Interviewer: One glutamine on the target, an XRE family transcriptional regulator from Pseudomonadota, meets CDR1, CDR3 and the framework of our nanobody binder. Both chains are numbered sequentially, without antibody numbering.

The target is: MDSRELVAWNMRRLRVGQTLSQERLAELAEVDRTYVSRLERMMENPSIGILDKIATALGVSIAELFAPPSAEEPKPKPLKAGRRPKVVE

The starting binder is: DVQLVESGGGLVQAGGSLRLSCAASGFTFSSYGMYWGRQAPGKGREWVSGIAAEENKTAYASSVKGRFTISRDNAKNTLYLQMNNLKPEDTALYYCARIVGRGEAYAYWGQGTQVTVSS

Modelled complex:
């Protein structure tokens, strides 16, 4: 996966996992209302500064936006603490 | 077993303050970002504030910015939300949640603590 694919994949994973719409994440990150959508569609080449704002809004370090997907270890965590499962897309 | 237990909710008059706590266990707390959400009756869930594993990286919903402060104590495995200048519209069930890790299918959150702000 190239860098824009990694950013798109991780932004979506982290955003959906926090029940954040694309527009809501854009508001929190103080970027244009449609910018998150365009990033997730790989239609932008973002600056490091913009990625830092997005990572901060998602509660992660910027490095997490570039983390490769775990191809070999997709296992569910125990569900005892969670009351309602969420789908992570 | 991941467990998140919120406390510190209660009834408070408008303009007052509360401090919420979230005790975490069953995972390496210092390795995960955390957030607070809230849900008022008849409304959907609202994302309130988040903090990365790095305690200086925080974010706030515009409705609470300047009034609420998120913090964490990694030595005590505890997440906090200091809520100042409370308004009736802040009335909700407040829950803490762990940010989803790689390869995880489900989010983890606690049962929540009720905050009620009277005018």
């Amino acid at each position: 996966m190239d860098s824009r694919e990694l950013v798109a994949w991780n932004m979506r994973r982290l955003r959906v996992g926090q029940t954040l719409s694309q527009e809501r994440l854009a508001e929190l990150a103080e970027v244009d209302r449609t910018y998150v959508s365009r990033l997730e569609r790989m239609m932008e080449n973002p600056s490091i500064g913009i990625l830092d704002k997005i990572a901060t809004a998602l509660g992660v370090s910027i490095a997490e936006l570039f983390a490769p997907p775990s191809a070999e270890e997709p296992k569910p965590k125990p569900l005892k603490a969670g009351r309602r499962p969420k789908v992570v897309e | 077993d991941v467990q998140l237990v919120e406390s510190g909710g209660g009834l408070v008059q408008a303009g007052g303050s509360l401090r919420l706590s979230c005790a975490a266990s069953g995972f390496t707390f210092s390795s995960y970002g955390m957030y607070w959400g809230r849900q008022a009756p008849g409304k959907g869930r609202e994302w309130v504030s988040g903090i990365a594993a790095e305690e200086n990286k925080t974010a706030y919903a515009s409705s609470v910015k300047g009034r609420f402060t998120i913090s964490r104590d990694n030595a005590k495995n505890t997440l906090y939300l200091q809520m100042n200048n409370l308004k009736p519209e802040d009335t909700a069930l407040y829950y803490c949640a762990r940010i989803v890790g790689r390869g995880e299918a489900y989010a983890y959150w606690g049962q929540g603590t009720q905050v009620t702000v009277s005018s």

What surrounds that glutamine?

Designer: Target Q18 touches binder Y35 and I99 and hydrogen-bonds to binder W47. These structures, like every binding change we discuss, are computed rather than measured.

Interviewer: The best design so far is our reference, and each trial substitutes residues in it. Binder E104, in CDR3, has no lasting target contact. With E104D, is binding tightened or loosened?

Designer: Seemingly neither, in the prediction, so the reference stays. Aspartate finds no steady partner either, probably leaving the acid's length unimportant.

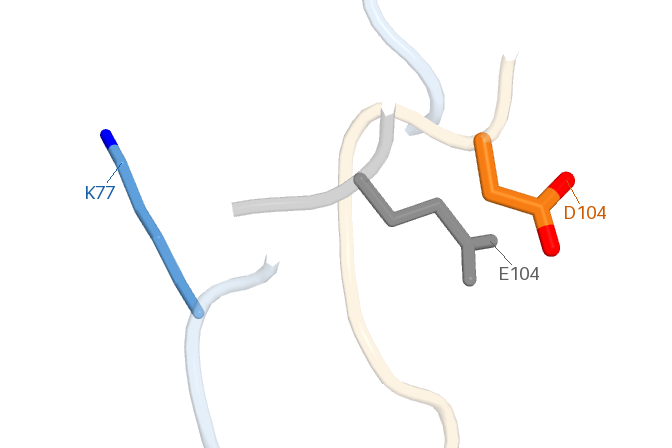
E104D beside target K77, with the old side chain gray, the new one orange and target residues blue. Throughout, dashed lines are the polar contacts of just the one model drawn; some don't hold up in repeat predictions, and the text doesn't count them.

Interviewer: Y35, in CDR1, rests against target Q18. How should Y35F rank against the reference?

Designer: Level in predicted binding, so tyrosine stays. Phenylalanine still meets Q18, suggesting the ring suffices for that contact. Elsewhere, binder K65 loses its salt bridge to target E30.

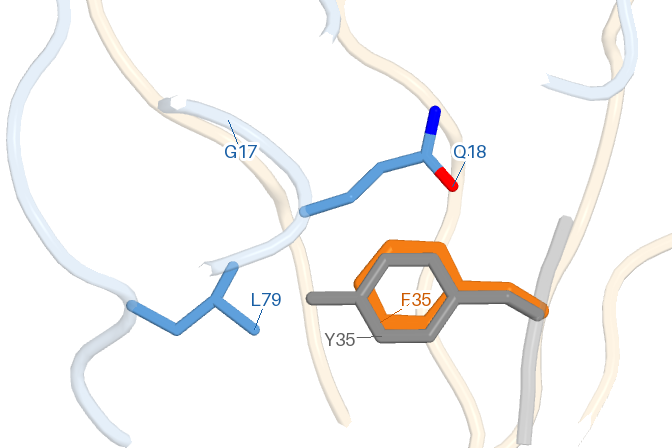
Y35F with target G17, Q18 and L79.

Interviewer: G33, in CDR1, grazes target G59, while Y106, in CDR3, has no steady contact. Is G33E with Y106P likely to gain or lose affinity?

Designer: It is predicted to lose affinity, and is dropped. No reliable pose emerges. Glutamate might crowd the interface, or proline might distort CDR3, but this trial cannot separate them.

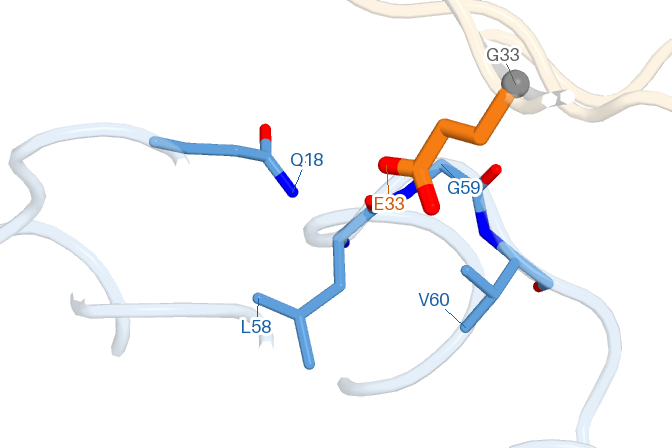
G33E overlaid on the earlier pose, with target Q18, L58, G59 and V60.

Interviewer: Back to the ring against target Q18. Tell me plainly whether Y35Q helps or harms binding.

Designer: It harms predicted binding, so tyrosine remains. The binder's placement becomes uncertain. Since phenylalanine is tolerated, I infer that a flexible amide cannot replace the broad aromatic surface.

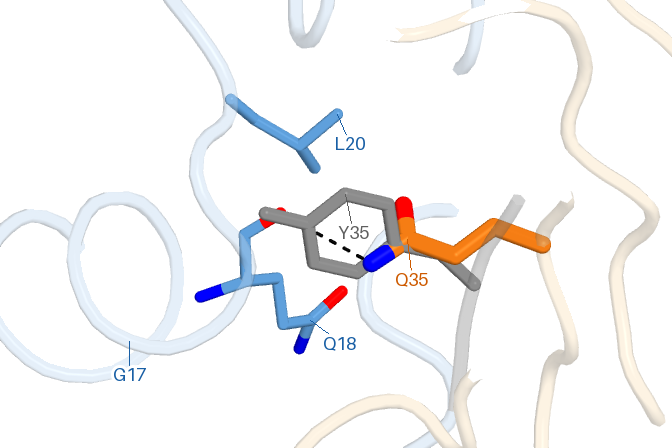
Y35Q with target G17, Q18 and L20.

Interviewer: In CDR2, A52 lies against target G59 and V60, and K57 forms a salt bridge with target D52. Are A52Q and K57R together predicted to strengthen or weaken binding?

Designer: Neither; predicted binding holds, and the reference stands. In a shifted pose, Q52 keeps those contacts and hydrogen-bonds to target V60's backbone, while R57 keeps the bridge and hydrogen-bonds to target T56. The added bonds may only repay the cost of displacing water.

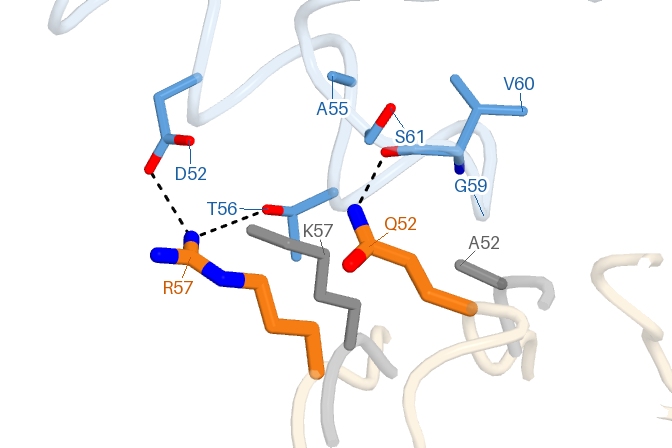
A52Q and K57R with target D52, T56, G59 and V60.

Interviewer: V100, in CDR3, touches target G17, and its backbone hydrogen-bonds to target R13. Does V100L reduce affinity?

Designer: No, it raises predicted affinity and becomes the reference. Leucine still touches G17, while the backbone bond to R13 passes to binder G101. The longer hydrophobic side chain may seat the loop better against this helix.

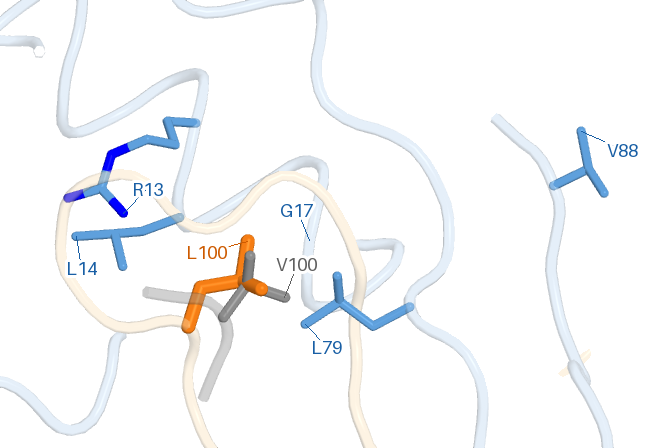
V100L with target R13, L14 and G17.

Interviewer: A107, also in CDR3, just brushes target G17. Does A107T tighten or loosen binding?

Designer: It tightens predicted binding greatly, and is carried forward. The pose shifts, with threonine lightly touching target G17 and L79. Such faint contacts hardly explain the gain; the repositioning may matter more.

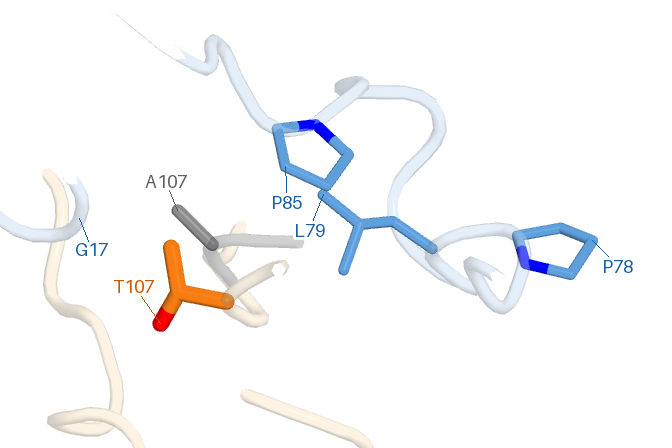
A107T with target G17, P78, L79 and P85.

Interviewer: In CDR3, R102 now lies against target E64 and A67, forming a salt bridge with E64. Where should R102K rank?

Designer: Far below the reference in predicted binding, so arginine stays. Lysine keeps A67 but loses E64. Positive charge alone seems insufficient; arginine's reach and broad guanidinium group probably suit that carboxylate.

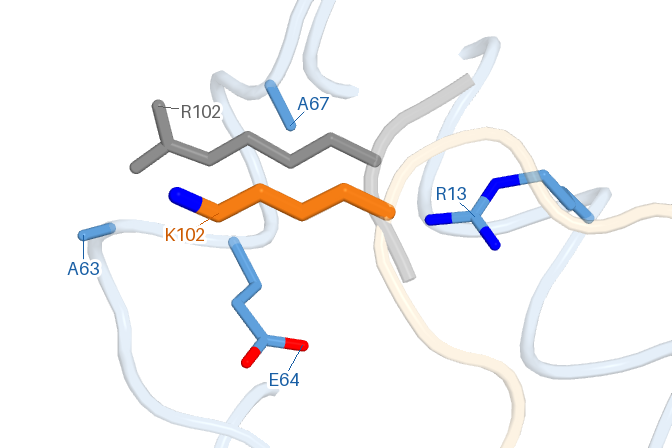
R102K with target R13, A63, E64 and A67.

Interviewer: Y35 now hydrogen-bonds to target G17's backbone besides touching Q18. On this reference, is Y35F likely to gain or lose affinity?

Designer: It is expected to gain, and we keep it. Phenylalanine retains Q18 and gives up the hydrogen bond. Perhaps the shifted pose makes burying the hydroxyl cost more than its bond returns, which would explain why the same substitution is neutral in the starting design.

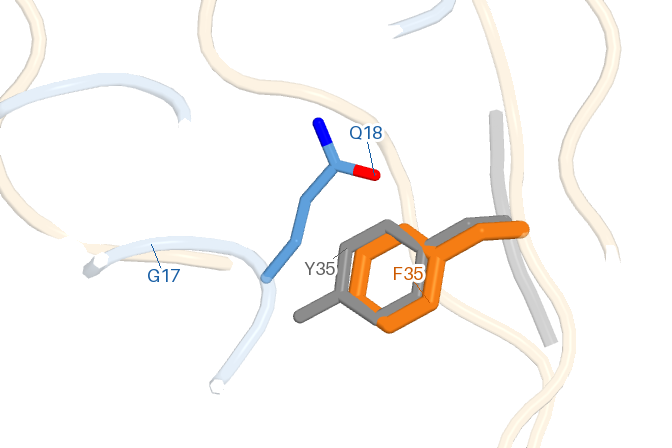
Y35F with target G17 and Q18.

Interviewer: G33 still skims target G59, and Y106 still lacks a steady partner. Do G33D and Y106Q together help or harm?

Designer: They harm predicted binding severely, and are discarded. There is no dependable pose to interpret. An acid may fit poorly against the target's G59 loop, though Y106Q could also contribute.

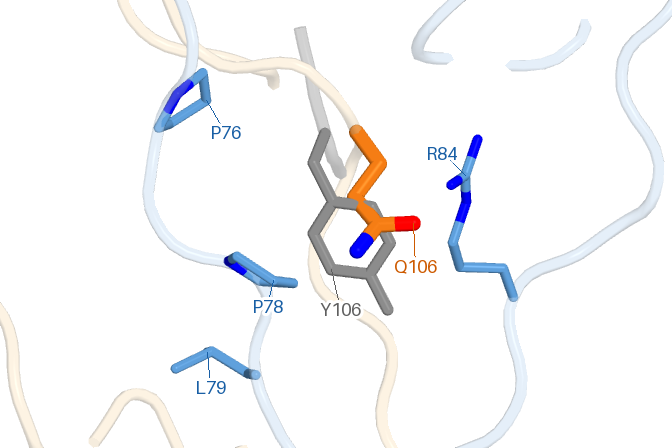
Y106Q overlaid on the earlier pose, with target P76, P78, L79 and R84.

Interviewer: In CDR3, I99 presses against target Q18 and G59, and A105 grazes target P74. Do I99V and A105K together strengthen or weaken binding?

Designer: They are predicted to strengthen it, and both join the reference. Valine lightly touches target L14, Q18, L58, G59 and V60, lysine has no steady contact, and binder K65 regains its bridge to target E30. The smaller valine may suit this largely nonpolar patch, but neither substitution can be credited alone.

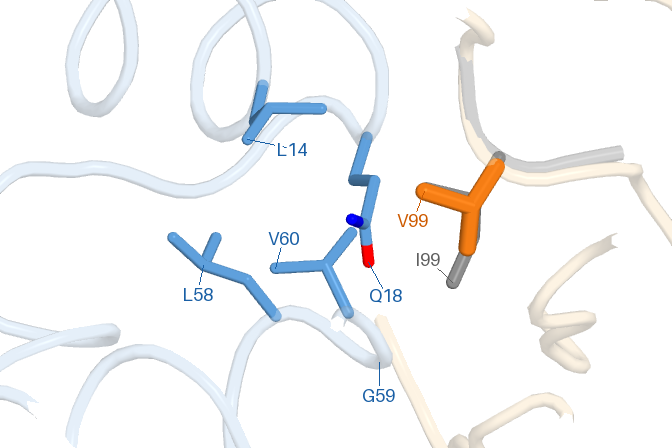
I99V with target L14, Q18, L58, G59 and V60.

Interviewer: L100 now leans on target R13. Does L100G reduce affinity?

Designer: Yes, predicted affinity falls sharply, so leucine stays. The pose shifts, and the binder's backbone forms hydrogen bonds from G100 to target R13, R102 to target E64, and G103 to target E64 and S70. But binder S62, K65 and G101 lose their bonds to target E27, E30 and R13, respectively. Leucine's bulk probably holds the loop in a position that suits the wider interface.

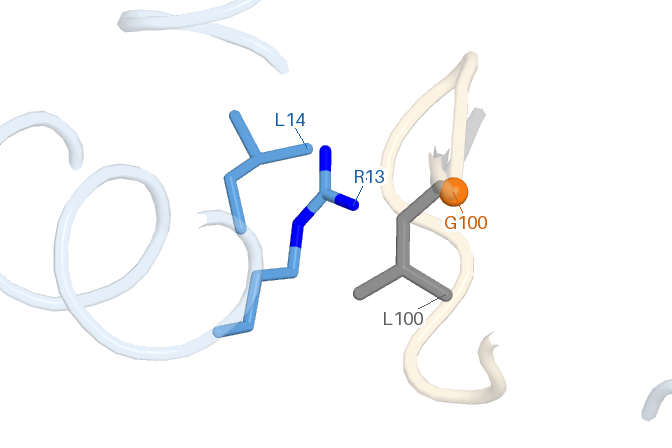
L100G with target R13 and L14, the old binder overlaid on the new pose.

Interviewer: Take G33 alone, with its faint contact to target G59. With G33Y, is binding tightened or loosened?

Designer: Greatly loosened, by the look of the prediction, so glycine remains. No convincing pose appears. Every variant with a side chain here fares worse, suggesting there is little room or the backbone needs glycine's flexibility.

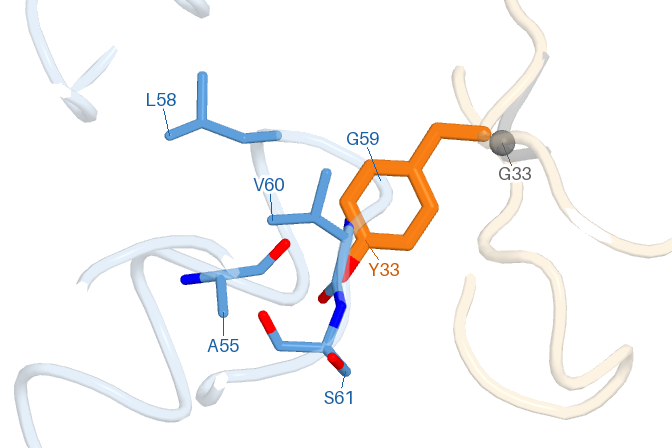
G33Y overlaid on the earlier pose, with target A55, L58, G59, V60 and S61.

Interviewer: V99 sits lightly against target L14, Q18 and L58 through V60. How should V99N rank?

Designer: Far below the reference in modelled binding, and it is dropped. Asparagine hydrogen-bonds to Q18 and the pose moves. Binder W109 reaches target T19, but R102 loses its packing and salt bridge with target E64. A polar amide probably suits this greasy patch poorly.

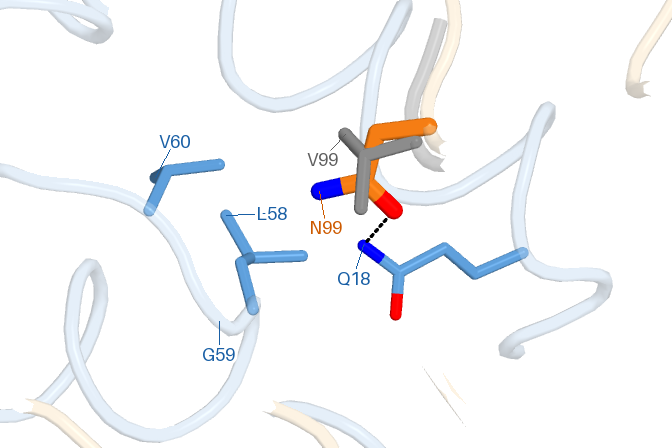
V99N with target Q18, L58, G59 and V60, the old binder overlaid on the new pose.

Interviewer: F35 rests on target Q18, and G103, in CDR3, brushes target R13, S70 and E73. Assess whether F35Y with G103L gains or loses affinity.

Designer: It is predicted to lose a great deal, so neither is kept. Tyrosine restores the bond to target G17's backbone and leucine meets target S70, but binder R102 loses its hold on target E64. Leucine may disturb its neighbor, though its effect is not isolated from tyrosine's.

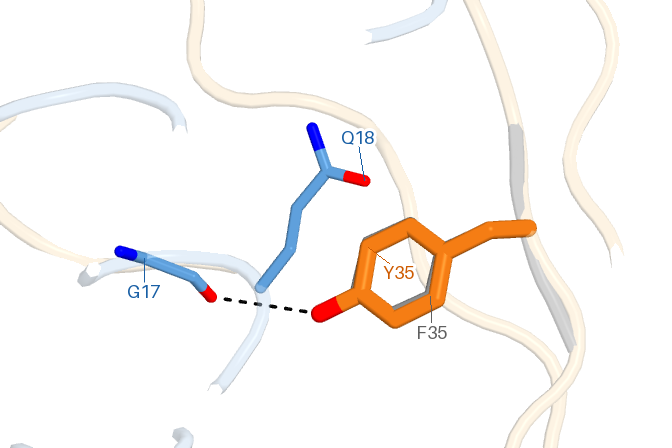
F35Y with target G17 and Q18, the old binder overlaid on the new pose.

Interviewer: T107 now hydrogen-bonds to target G17's backbone, and F35 touches target Q18. Does F35Y with T107S help or harm?

Designer: It harms predicted binding, and the reference stands. Both new residues bond to G17's backbone and tyrosine keeps Q18, yet the pose shifts and binder L100 leaves target R13. The added hydroxyl, the missing methyl or both could be responsible.

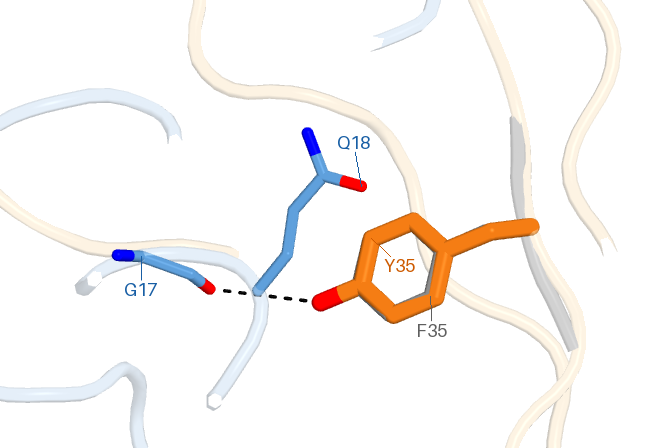
F35Y beside target G17 and Q18, with the old binder placed on the new pose.

Interviewer: Which design comes out best overall?

Designer: The one carrying Y35F, I99V, V100L, A105K and A107T. Its predicted binding is far better than the starting design's, and its interface is confidently modelled.

Its sequence is: DVQLVESGGGLVQAGGSLRLSCAASGFTFSSYGMFWGRQAPGKGREWVSGIAAEENKTAYASSVKGRFTISRDNAKNTLYLQMNNLKPEDTALYYCARVLGRGEKYTYWGQGTQVTVSS

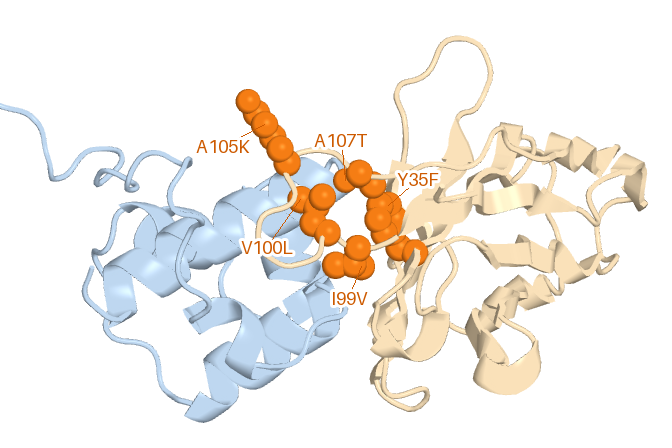
The whole final complex, with the target pale blue, the binder pale orange and side chains that differ from the start as orange spheres.

Interviewer: What does this target want from a binder?

Designer: The predictions favor aromatic rings around target Q18: binder W47 and, in the final setting, phenylalanine at 35. In CDR3 they favor a compact hydrophobic residue at 99, leucine at 100 against target R13, arginine at 102 for target E64, and threonine at 107 bonding to target G17's backbone. Binder A52, S62, K65 and G101 add contacts with target G59, E27, E30 and R13, respectively.

They disfavor adding a side chain at binder position 33, amides at 35 or 99, glycine at 100 and lysine at 102. Nor do they reliably reward extra hydrogen bonds, particularly when existing packing or salt bridges are lost in exchange.